How does a binder get a grip on a surface where greasy and aromatic side chains lie among polar groups and stretches of backbone? It has to cover the nonpolar parts closely while offering hydrogen-bond partners to the polar groups it buries. Here that surface runs across the strands and loops of an SH3 domain-containing protein from Acidocella aminolytica, and the binder is a nanobody.

The target sequence, possibly one domain of the protein: MVNCQVVADHDRSYEAPIFGTVGDVVKIVRREDDEPGWMWCEHSASGLAGWVPEAFLEREDEHSAATLRRNYSAMELTVVVGQSLMMFETVAGWTWCASAEGDAGWVPNHKLATS

The starting nanobody, numbered sequentially along its chain: QVQLQESGGGLVAAGGSLRLSCAASGNTLNIYIMGWYRQAPGKERELVASIISEDFTKYADSVKGRFTISRDNAKNTVYLAMASLKPEDTAVYYCAASEDPIFGWGAPTGKGVDYWGQGTQVTVSS

Modelled complex:
């Protein structure tokens, strides 16, 4: 994990996006054409929907049903220029970050700068 | 595997102070988040405090201003300094550690915690 600073504002896209734990069943609805590596999924038990990295999905074949390979939340972090964040995992152009206020979520990589 | 060893619990009068410690041992390289949860009789386990680093801490509203979490990254040890203790703070306090930055940081009920200590009793008498 690495400290960074926000270099452009980001507003979260969804207030209640999909989240789940390893093994949860999801339905793959479509893939993101403009941002490769992301699938729009619907959580089978909760009905919550959102973008999930393809790398975090376990599929036996080309079925629309899949399971999460790991714990996941599609929550994005709302941040402002100059804010300090802790960076964790980067996938497909986004990084999971934590704020000093105790929040966490995805931030686009181009809005972050490391020192 | 990671082992968590707690110490510092006990009986204390209301208004008093205690300091809890928890040392992580084993394969600790990927422990991103450490923290403390508590469970009172008849209640769900709840977050007390969690820490990534000194600048990245989170507290339950009920303990803000009274409790302070700190972490020694070199020793993989987390501390909870508890002051102005109230009878309502009576609970078993569990050390927690997480390799999961997704839920370990935002999980009030311990979702995303990978490792738990055995717990240490804190009893605050009126």
């Amino acid at each position: 994990m690495v400290n960074c600073q926000v270099v452009a504002d980001h507003d979260r896209s969804y207030e209640a996006p999909i989240f789940g734990t390893v093994g949860d069943v999801v339905k793959i609805v479509r893939r993101e054409d403009d941002e490769p590596g992301w699938m729009w999924c619907e959580h089978s038990a909760s009905g919550l929907a959102g973008w999930v990295p393809e790398a975090f999905l376990e599929r036996e074949d080309e079925h629309s049903a899949a399971t999460l390979r790991r714990n996941y939340s599609a929550m994005e972090l709302t941040v402002v220029v100059g804010q300090s964040l802790m960076m964790f995992e980067t996938v497909a152009g986004w990084t999971w970050c934590a704020s000093a206020e105790g929040d966490a979520g995805w931030v686009p990589n181009h809005k972050l700068a490391t020192s | 595997q990671v082992q968590l060893q707690e110490s510092g619990g006990g009986l204390v009068a209301a208004g008093g102070s205690l300091r809890l410690s928890c040392a992580a041992s084993g394969n600790t390289l990927n422990i991103y988040i450490m923290g403390w949860y508590r469970q009172a009789p008849g209640k769900e386990r709840e977050l007390v405090a969690s820490i990534i680093s000194e600048d990245f801490t989170k507290y339950a509203d009920s303990v803000k201003g009274r409790f302070t979490i700190s972490r020694d990254n070199a020793k993989n040890t987390v501390y909870l300094a508890m002051a102005s203790l109230k009878p309502e703070d009576t609970a078993v306090y569990y050390c927690a550690a997480s390799e999961d930055p997704i839920f370990g940081w935002g999980a009030p009920t311990g979702k995303g915690v990978d490792y738990w200590g055995q717990g240490t009793q804190v009893t605050v008498s009126s």

All structures here are models, and their effects on binding are computed rather than measured. Each candidate mutates the running best, initially the starting nanobody, and is compared with it. Mutated residues always belong to the binder.

Q: Binder F56, in CDR2, lies against target L85, M86, A98, S99 and A100, while K111, in CDR3, grazes target F19 and T21. Is predicted binding weaker or stronger with F56->L/K111->H?

A: Much weaker, and the model cannot place this candidate confidently. Leucine may cover the broad patch less well than a phenyl ring, though the histidine could also contribute. The starting design stays.

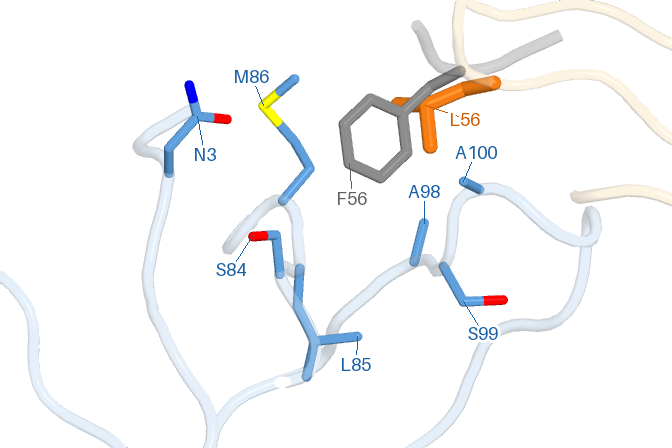
F56->L near target L85, M86 and A100, with the old side chain gray, the new one orange and target residues blue. Throughout, dashed lines are the polar contacts of just the one model drawn; the description keeps to bonds found in a majority of the models.

Q: F56->V/I102->T changes that same ring and a CDR3 isoleucine touching target Y72, S73 and W96. Does predicted binding go up, go down or stay flat?

A: Far down, with no reliable pose, so the pair is dropped. Short, branched valine probably cannot span the ring's patch, but this candidate cannot separate the two mutations.

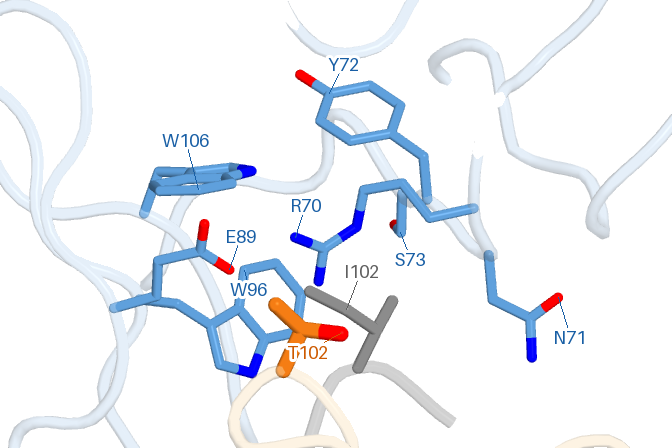
I102->T, laid onto the earlier design's pose, near target N71, Y72, S73 and W96.

Q: Binder F103, in CDR3, rests on target loop residues F19, G20 and N71. What is the predicted binding verdict on F103->I?

A: Unfavorable: binding weakens, and the mutation is discarded. The pose is uncertain, but isoleucine is also hydrophobic, so the ring's flat shape and reach seem to matter beside target F19.

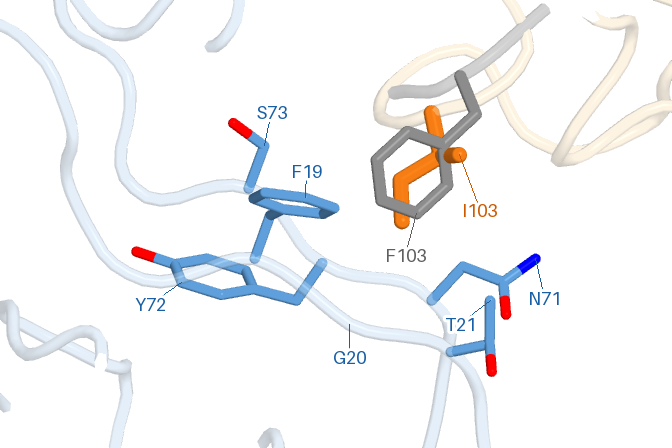
F103->I near target F19, G20 and N71.

Q: D55->N/F103->I combines that mutation with a change to a CDR2 aspartate that brushes target A100. Is it predicted to strengthen or weaken binding?

A: To weaken it, again without a dependable pose. Losing the ring could be explanation enough, and removing the charge at 55 offers no evident rescue. The starting design remains.

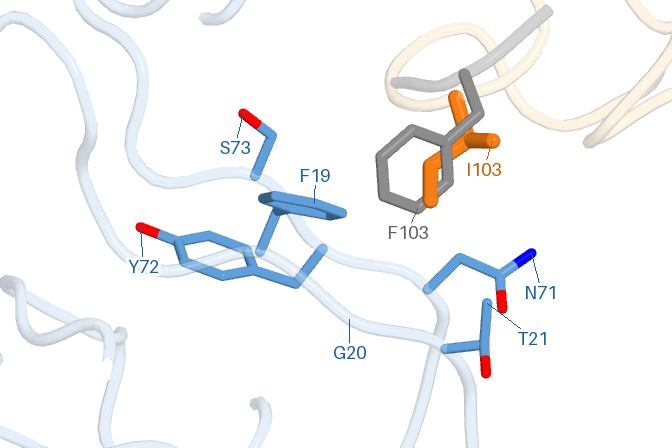
F103->I near target F19, N71, Y72 and S73.

Q: D55->E/I102->T lengthens the acid next to target A100 and puts a hydroxyl at the position touching target Y72, S73 and W96. True or false: this candidate is predicted to bind less well than the running best.

A: False; it is predicted to bind better and becomes the running best. E55 hydrogen-bonds to target N3, and T102 sits against target N71 and Y72. Binder F56 adds target S84, while binder W105 trades target A98 for A100 and forms a backbone hydrogen bond with target G102. Binder D100 loses its bond to target N71, and binder F103 leaves target G20.

Glutamate's reach and threonine's fit to a partly polar loop are both plausible reasons, and neither is isolated. Threonine's presence here does suggest that valine was the trouble in F56->V/I102->T.

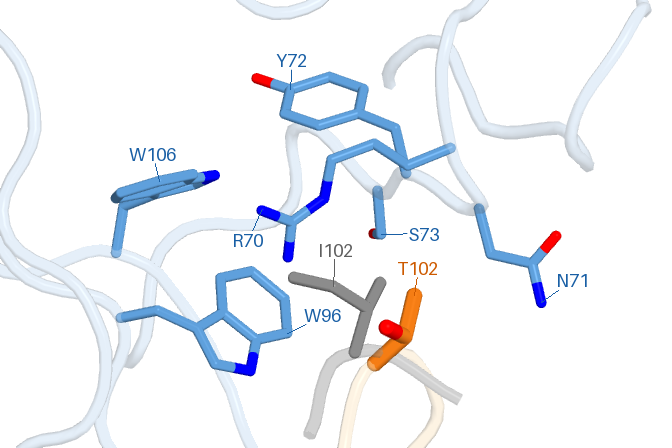
I102->T near target N71, Y72, S73 and W96.

Q: Binder I52, in CDR2, nestles against target M1, M86 and F88, and G104, in CDR3, skims target G102 and A104. After I52->Y/G104->N, is the binder expected to bind more or less avidly?

A: Far less avidly, it seems, and no convincing pose emerges. Both mutations add bulk and polarity, so either might crowd the interface. Neither is kept.

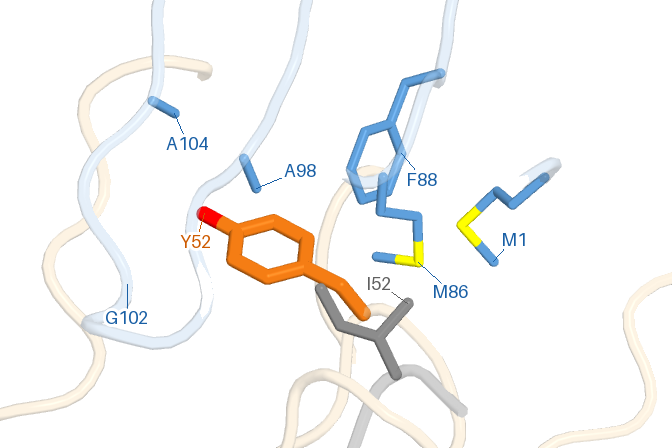
I52->Y near target M1, M86 and F88.

Q: Binder S53, in CDR2, makes only glancing contact with target N3 and M86. Is predicted binding weaker or stronger with S53->A?

A: Weaker, so serine stays. A53 now touches target M1 and binder F103 picks up target Y72, gains that do not explain the result. The serine hydroxyl may help support the shape of CDR2.

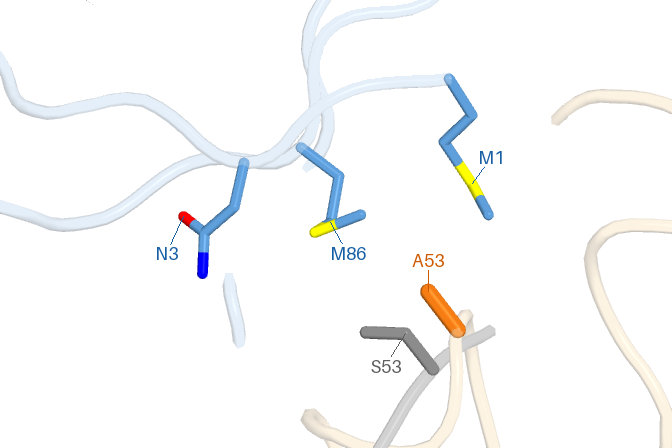
S53->A near target M1, N3 and M86.

Q: I52->L/E99->N reshapes the side chain against target M1, M86 and F88 and neutralizes a CDR3 glutamate with no steady target contact. Does predicted binding go up, go down or stay flat?

A: Up, and both mutations are carried forward. L52 keeps the same partners, and N99 still has no lasting contact. Binder D100 regains its hydrogen bond to target N71, while binder E55 loses its bond to target N3 and binder P101 its side-chain packing on target W96. The contacts give no clear explanation. Leucine may fit more comfortably, or removing a charge may help beside this acidic protein.

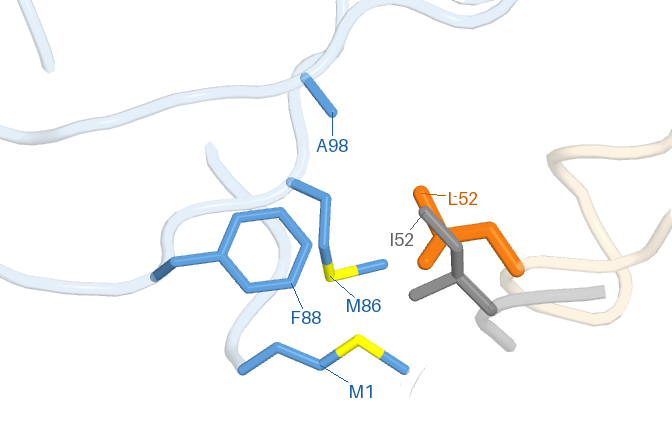
I52->L near target M1, M86, F88 and A98.

Q: Binder Y32, in CDR1, leans on target M1 and F88, which binder L52 also touches along with target M86. What is the predicted binding verdict on Y32->K/L52->H?

A: Strongly unfavorable, with no trustworthy pose, and the pair is rejected. A charge and a polar ring probably make poor partners for methionine and phenylalanine, though their shares of the loss are unknown.

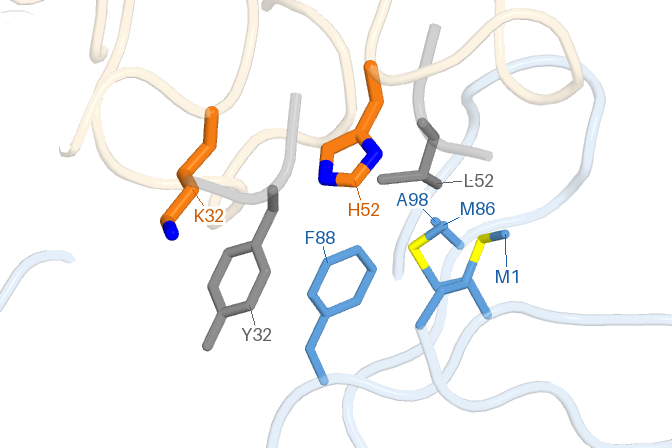
Y32->K/L52->H near target M1, M86 and F88.

Q: Binder T102 contacts target N71 and Y72, and binder F103 now contacts target F19, N71 and S73. Is T102->I/F103->A predicted to strengthen or weaken binding?

A: To weaken it greatly, leaving the pose unresolved and the running best unchanged. The starting design accommodated isoleucine at 102, so suspicion falls mainly on shrinking the ring at 103 to a methyl group.

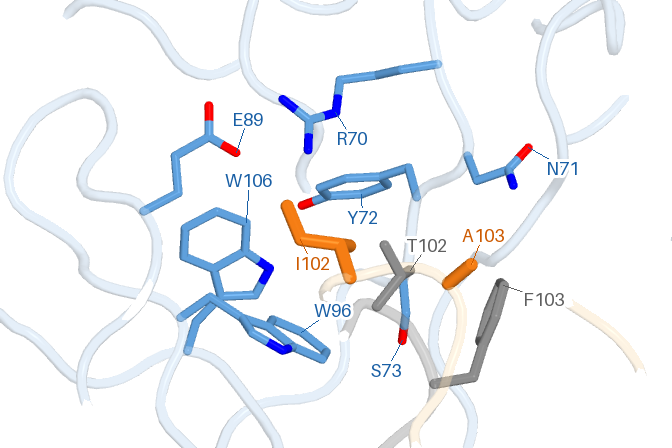
T102->I/F103->A near target N71, Y72, S73 and W96.

Q: Binder G104 lightly touches target G102, D103 and A104. True or false: with G104->L, the binder is predicted to bind less well than the running best.

A: True, and by a wide margin, so glycine stays. L104 itself hardly engages the target. Although binder P101 regains packing on target W96, binder W105 loses contact with target A100 and its hydrogen bonds to the backbone of target S99 and G102. Glycine probably allows a close approach or a backbone turn that positions the tryptophan.

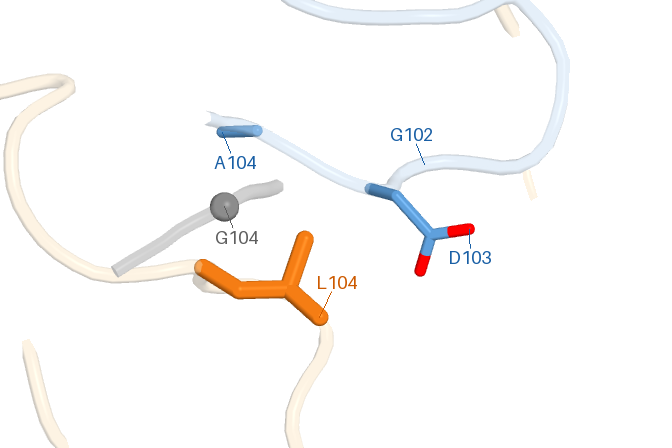
G104->L near target G102, D103 and A104.

Q: G104->H puts a polar ring in place of that glycine beside target G102, D103 and A104. Is the binder expected to bind more or less avidly?

A: Much less avidly, it seems, and the candidate is set aside without a confident pose. Greasy and polar replacements both fare badly, which points to limited room or a need for glycine's flexibility.

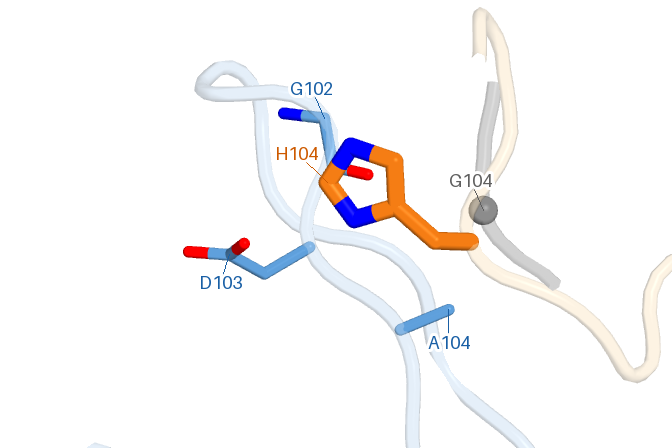
G104->H near target G102, D103 and A104.

Q: Binder E55 now just brushes target N3. Binder P101, in CDR3, presses on target F88 and makes a backbone hydrogen bond to target W96. Is predicted binding weaker or stronger with E55->G/P101->R?

A: Far weaker, with no settled pose, and neither mutation is retained. Arginine may bury a charge among aromatic rings, while glycine may loosen CDR2 and cannot reach target N3.

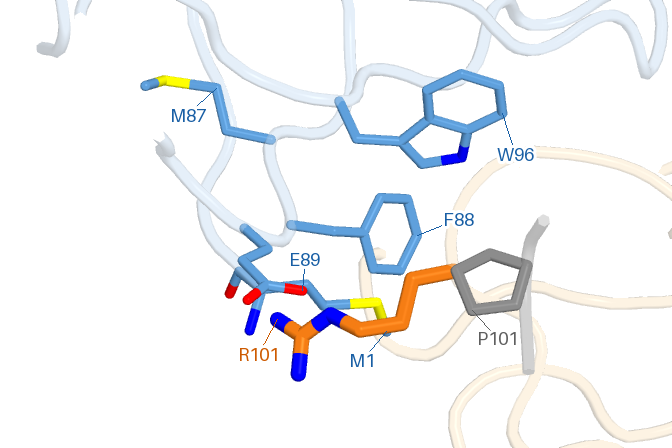
P101->R, laid onto the earlier design's pose, near target F88, E89 and W96.

Q: Y32->R/G104->N replaces the ring against target M1 and F88 and the glycine near target G102, D103 and A104. Does predicted binding go up, go down or stay flat?

A: Sharply down; the model finds no firm placement, and the running best stands. Given the single mutations at 104, losing glycine could suffice, so arginine's own effect is unclear.

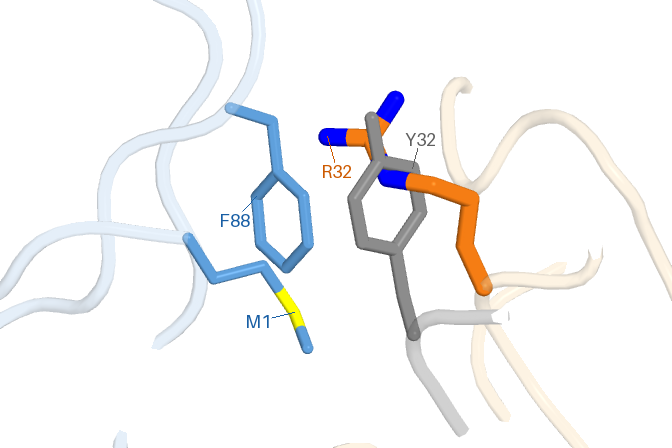
Y32->R near target M1 and F88.

Q: Binder Y32 meets target M1 and F88, and binder F56 currently covers target S84, L85, S99 and A100. What is the predicted binding verdict on Y32->N/F56->L?

A: Very unfavorable, so both rings stay. N32 keeps target M1 but loses F88. L56 touches target M86 and A100 but gives up S84, L85 and S99. Each smaller side chain covers less surface, a likely cost at either position.

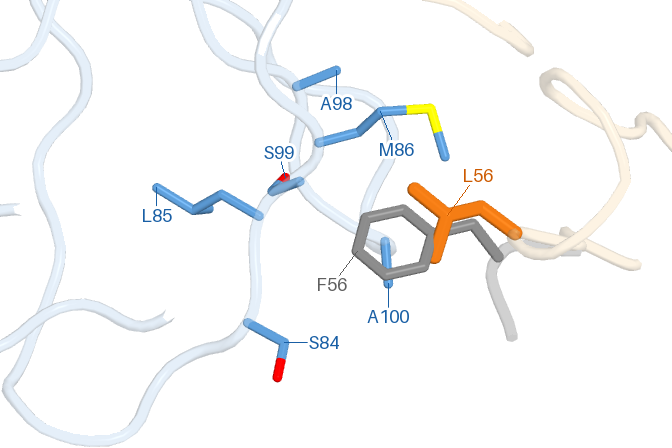
F56->L near target S84, L85, M86, S99 and A100.

Q: Binder P101 touches target F88 and bonds through its backbone to target W96. Binder W105 packs against target A100 and G102 and hydrogen-bonds to the backbone of target S99 and G102. Is P101->Y/W105->F predicted to strengthen or weaken binding?

A: To weaken it, and the pair is dropped. Y101 keeps proline's contacts, adding packing on target W96 and a hydrogen bond to target E89. F105 holds on to target G102 but loses A100 and the bond to S99, as expected without an indole NH. Binder Y32 also loses target F88. These losses apparently outweigh the gains, though neither mutation is tested alone.

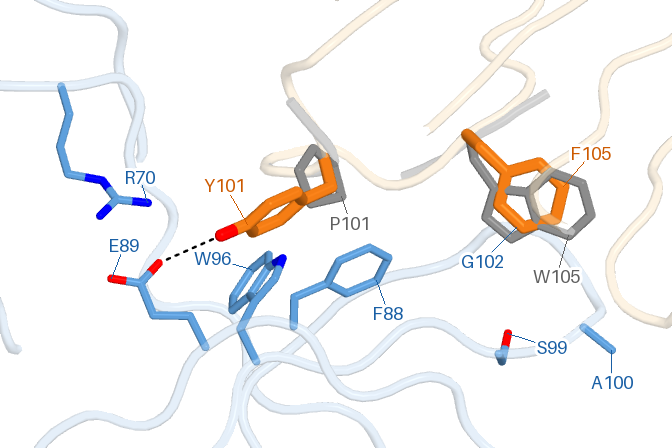
P101->Y/W105->F near target F88, E89, W96, S99 and G102.

Q: P101->I changes only the proline against target F88, whose backbone bonds to target W96. True or false: this candidate is predicted to bind less well than the running best.

A: False; predicted binding improves, making it the running best. I101 preserves both interactions and also reaches target A98. Binder E55 recovers its hydrogen bond to target N3, while binder Y32 lets go of target M1. A larger aliphatic side chain seems to fill this hydrophobic space better than proline.

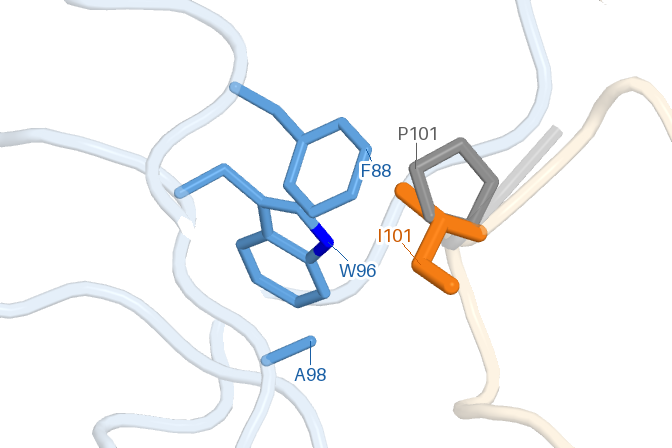
P101->I near target F88, W96 and A98.

Q: Binder F103 rests on target F19, N71 and S73, and binder G104 skims target G102, D103 and A104. After F103->Y/G104->R, is the binder expected to bind more or less avidly?

A: Far less avidly, it seems, and neither mutation is kept. Y103 retains target F19 and S73, loses N71 and hydrogen-bonds to the backbone of target G20. R104 forms a salt bridge with target D103, but binder K58 loses its packing and hydrogen bond with target E101. The new polar bonds probably cannot repay the loss of glycine, and tyrosine's own effect remains unknown.

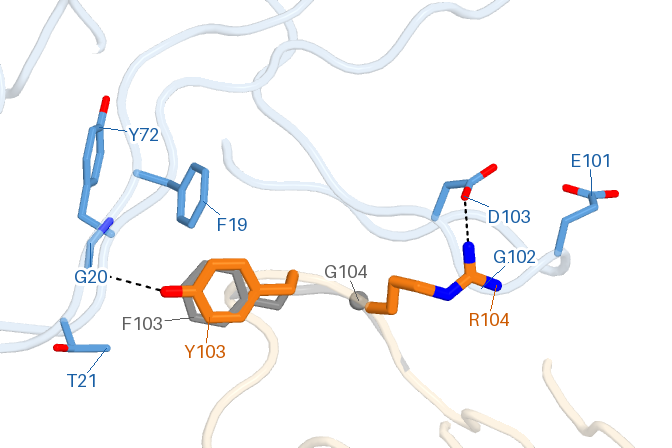
F103->Y/G104->R near target F19, G20, E101 and D103.

The best design overall carries I52->L/D55->E/E99->N/P101->I/I102->T. It has a confidently modelled interface and is predicted to bind far better than the starting nanobody.

Its sequence: QVQLQESGGGLVAAGGSLRLSCAASGNTLNIYIMGWYRQAPGKERELVASILSEEFTKYADSVKGRFTISRDNAKNTVYLAMASLKPEDTAVYYCAASNDITFGWGAPTGKGVDYWGQGTQVTVSS

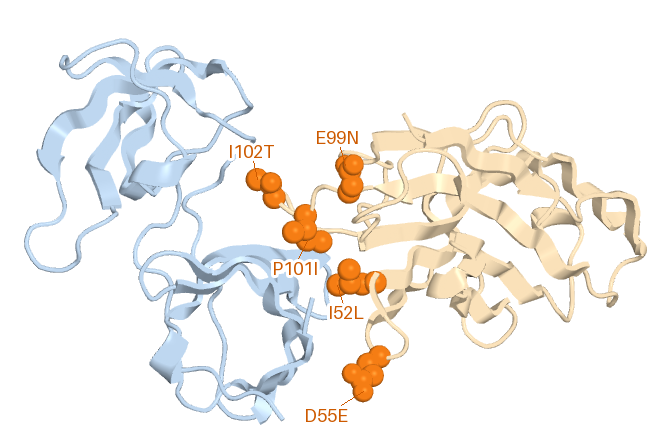
The whole final complex, with the target pale blue, the binder pale orange and side chains that differ from the start as orange spheres.

For this target, the predictions favor aliphatic packing framed by aromatic rings. Binder L52 covers target M1, M86 and F88, and binder I101 meets target F88 and A98 while bonding through its backbone to W96. Around them, binder Y32 rests on target F88, binder F56 spans target S84 to M86 plus S99 and A100, and binder F103 lies against target F19, N71 and S73. Binder W105 supplies both packing and hydrogen bonds along target S99 to G102.

At the polar margins, the favored design has binder E55 bonding to target N3, binder D100 to target N71 and binder K58 to the backbone of target E101, with binder T102 against target N71 and Y72. E55, T102, L52 and N99 arrived in pairs, so their individual value is uncertain.

The predictions most directly favor keeping binder G104, F103 and S53, where single replacements all lose ground. With less certainty, since the mutations were paired, they argue against shrinking the rings at 32, 56 and 105, or placing positive charges at 32 and 101 and polar rings at 52. They also suggest that a new hydrogen bond or salt bridge is worth little if the neighboring residues lose their hold.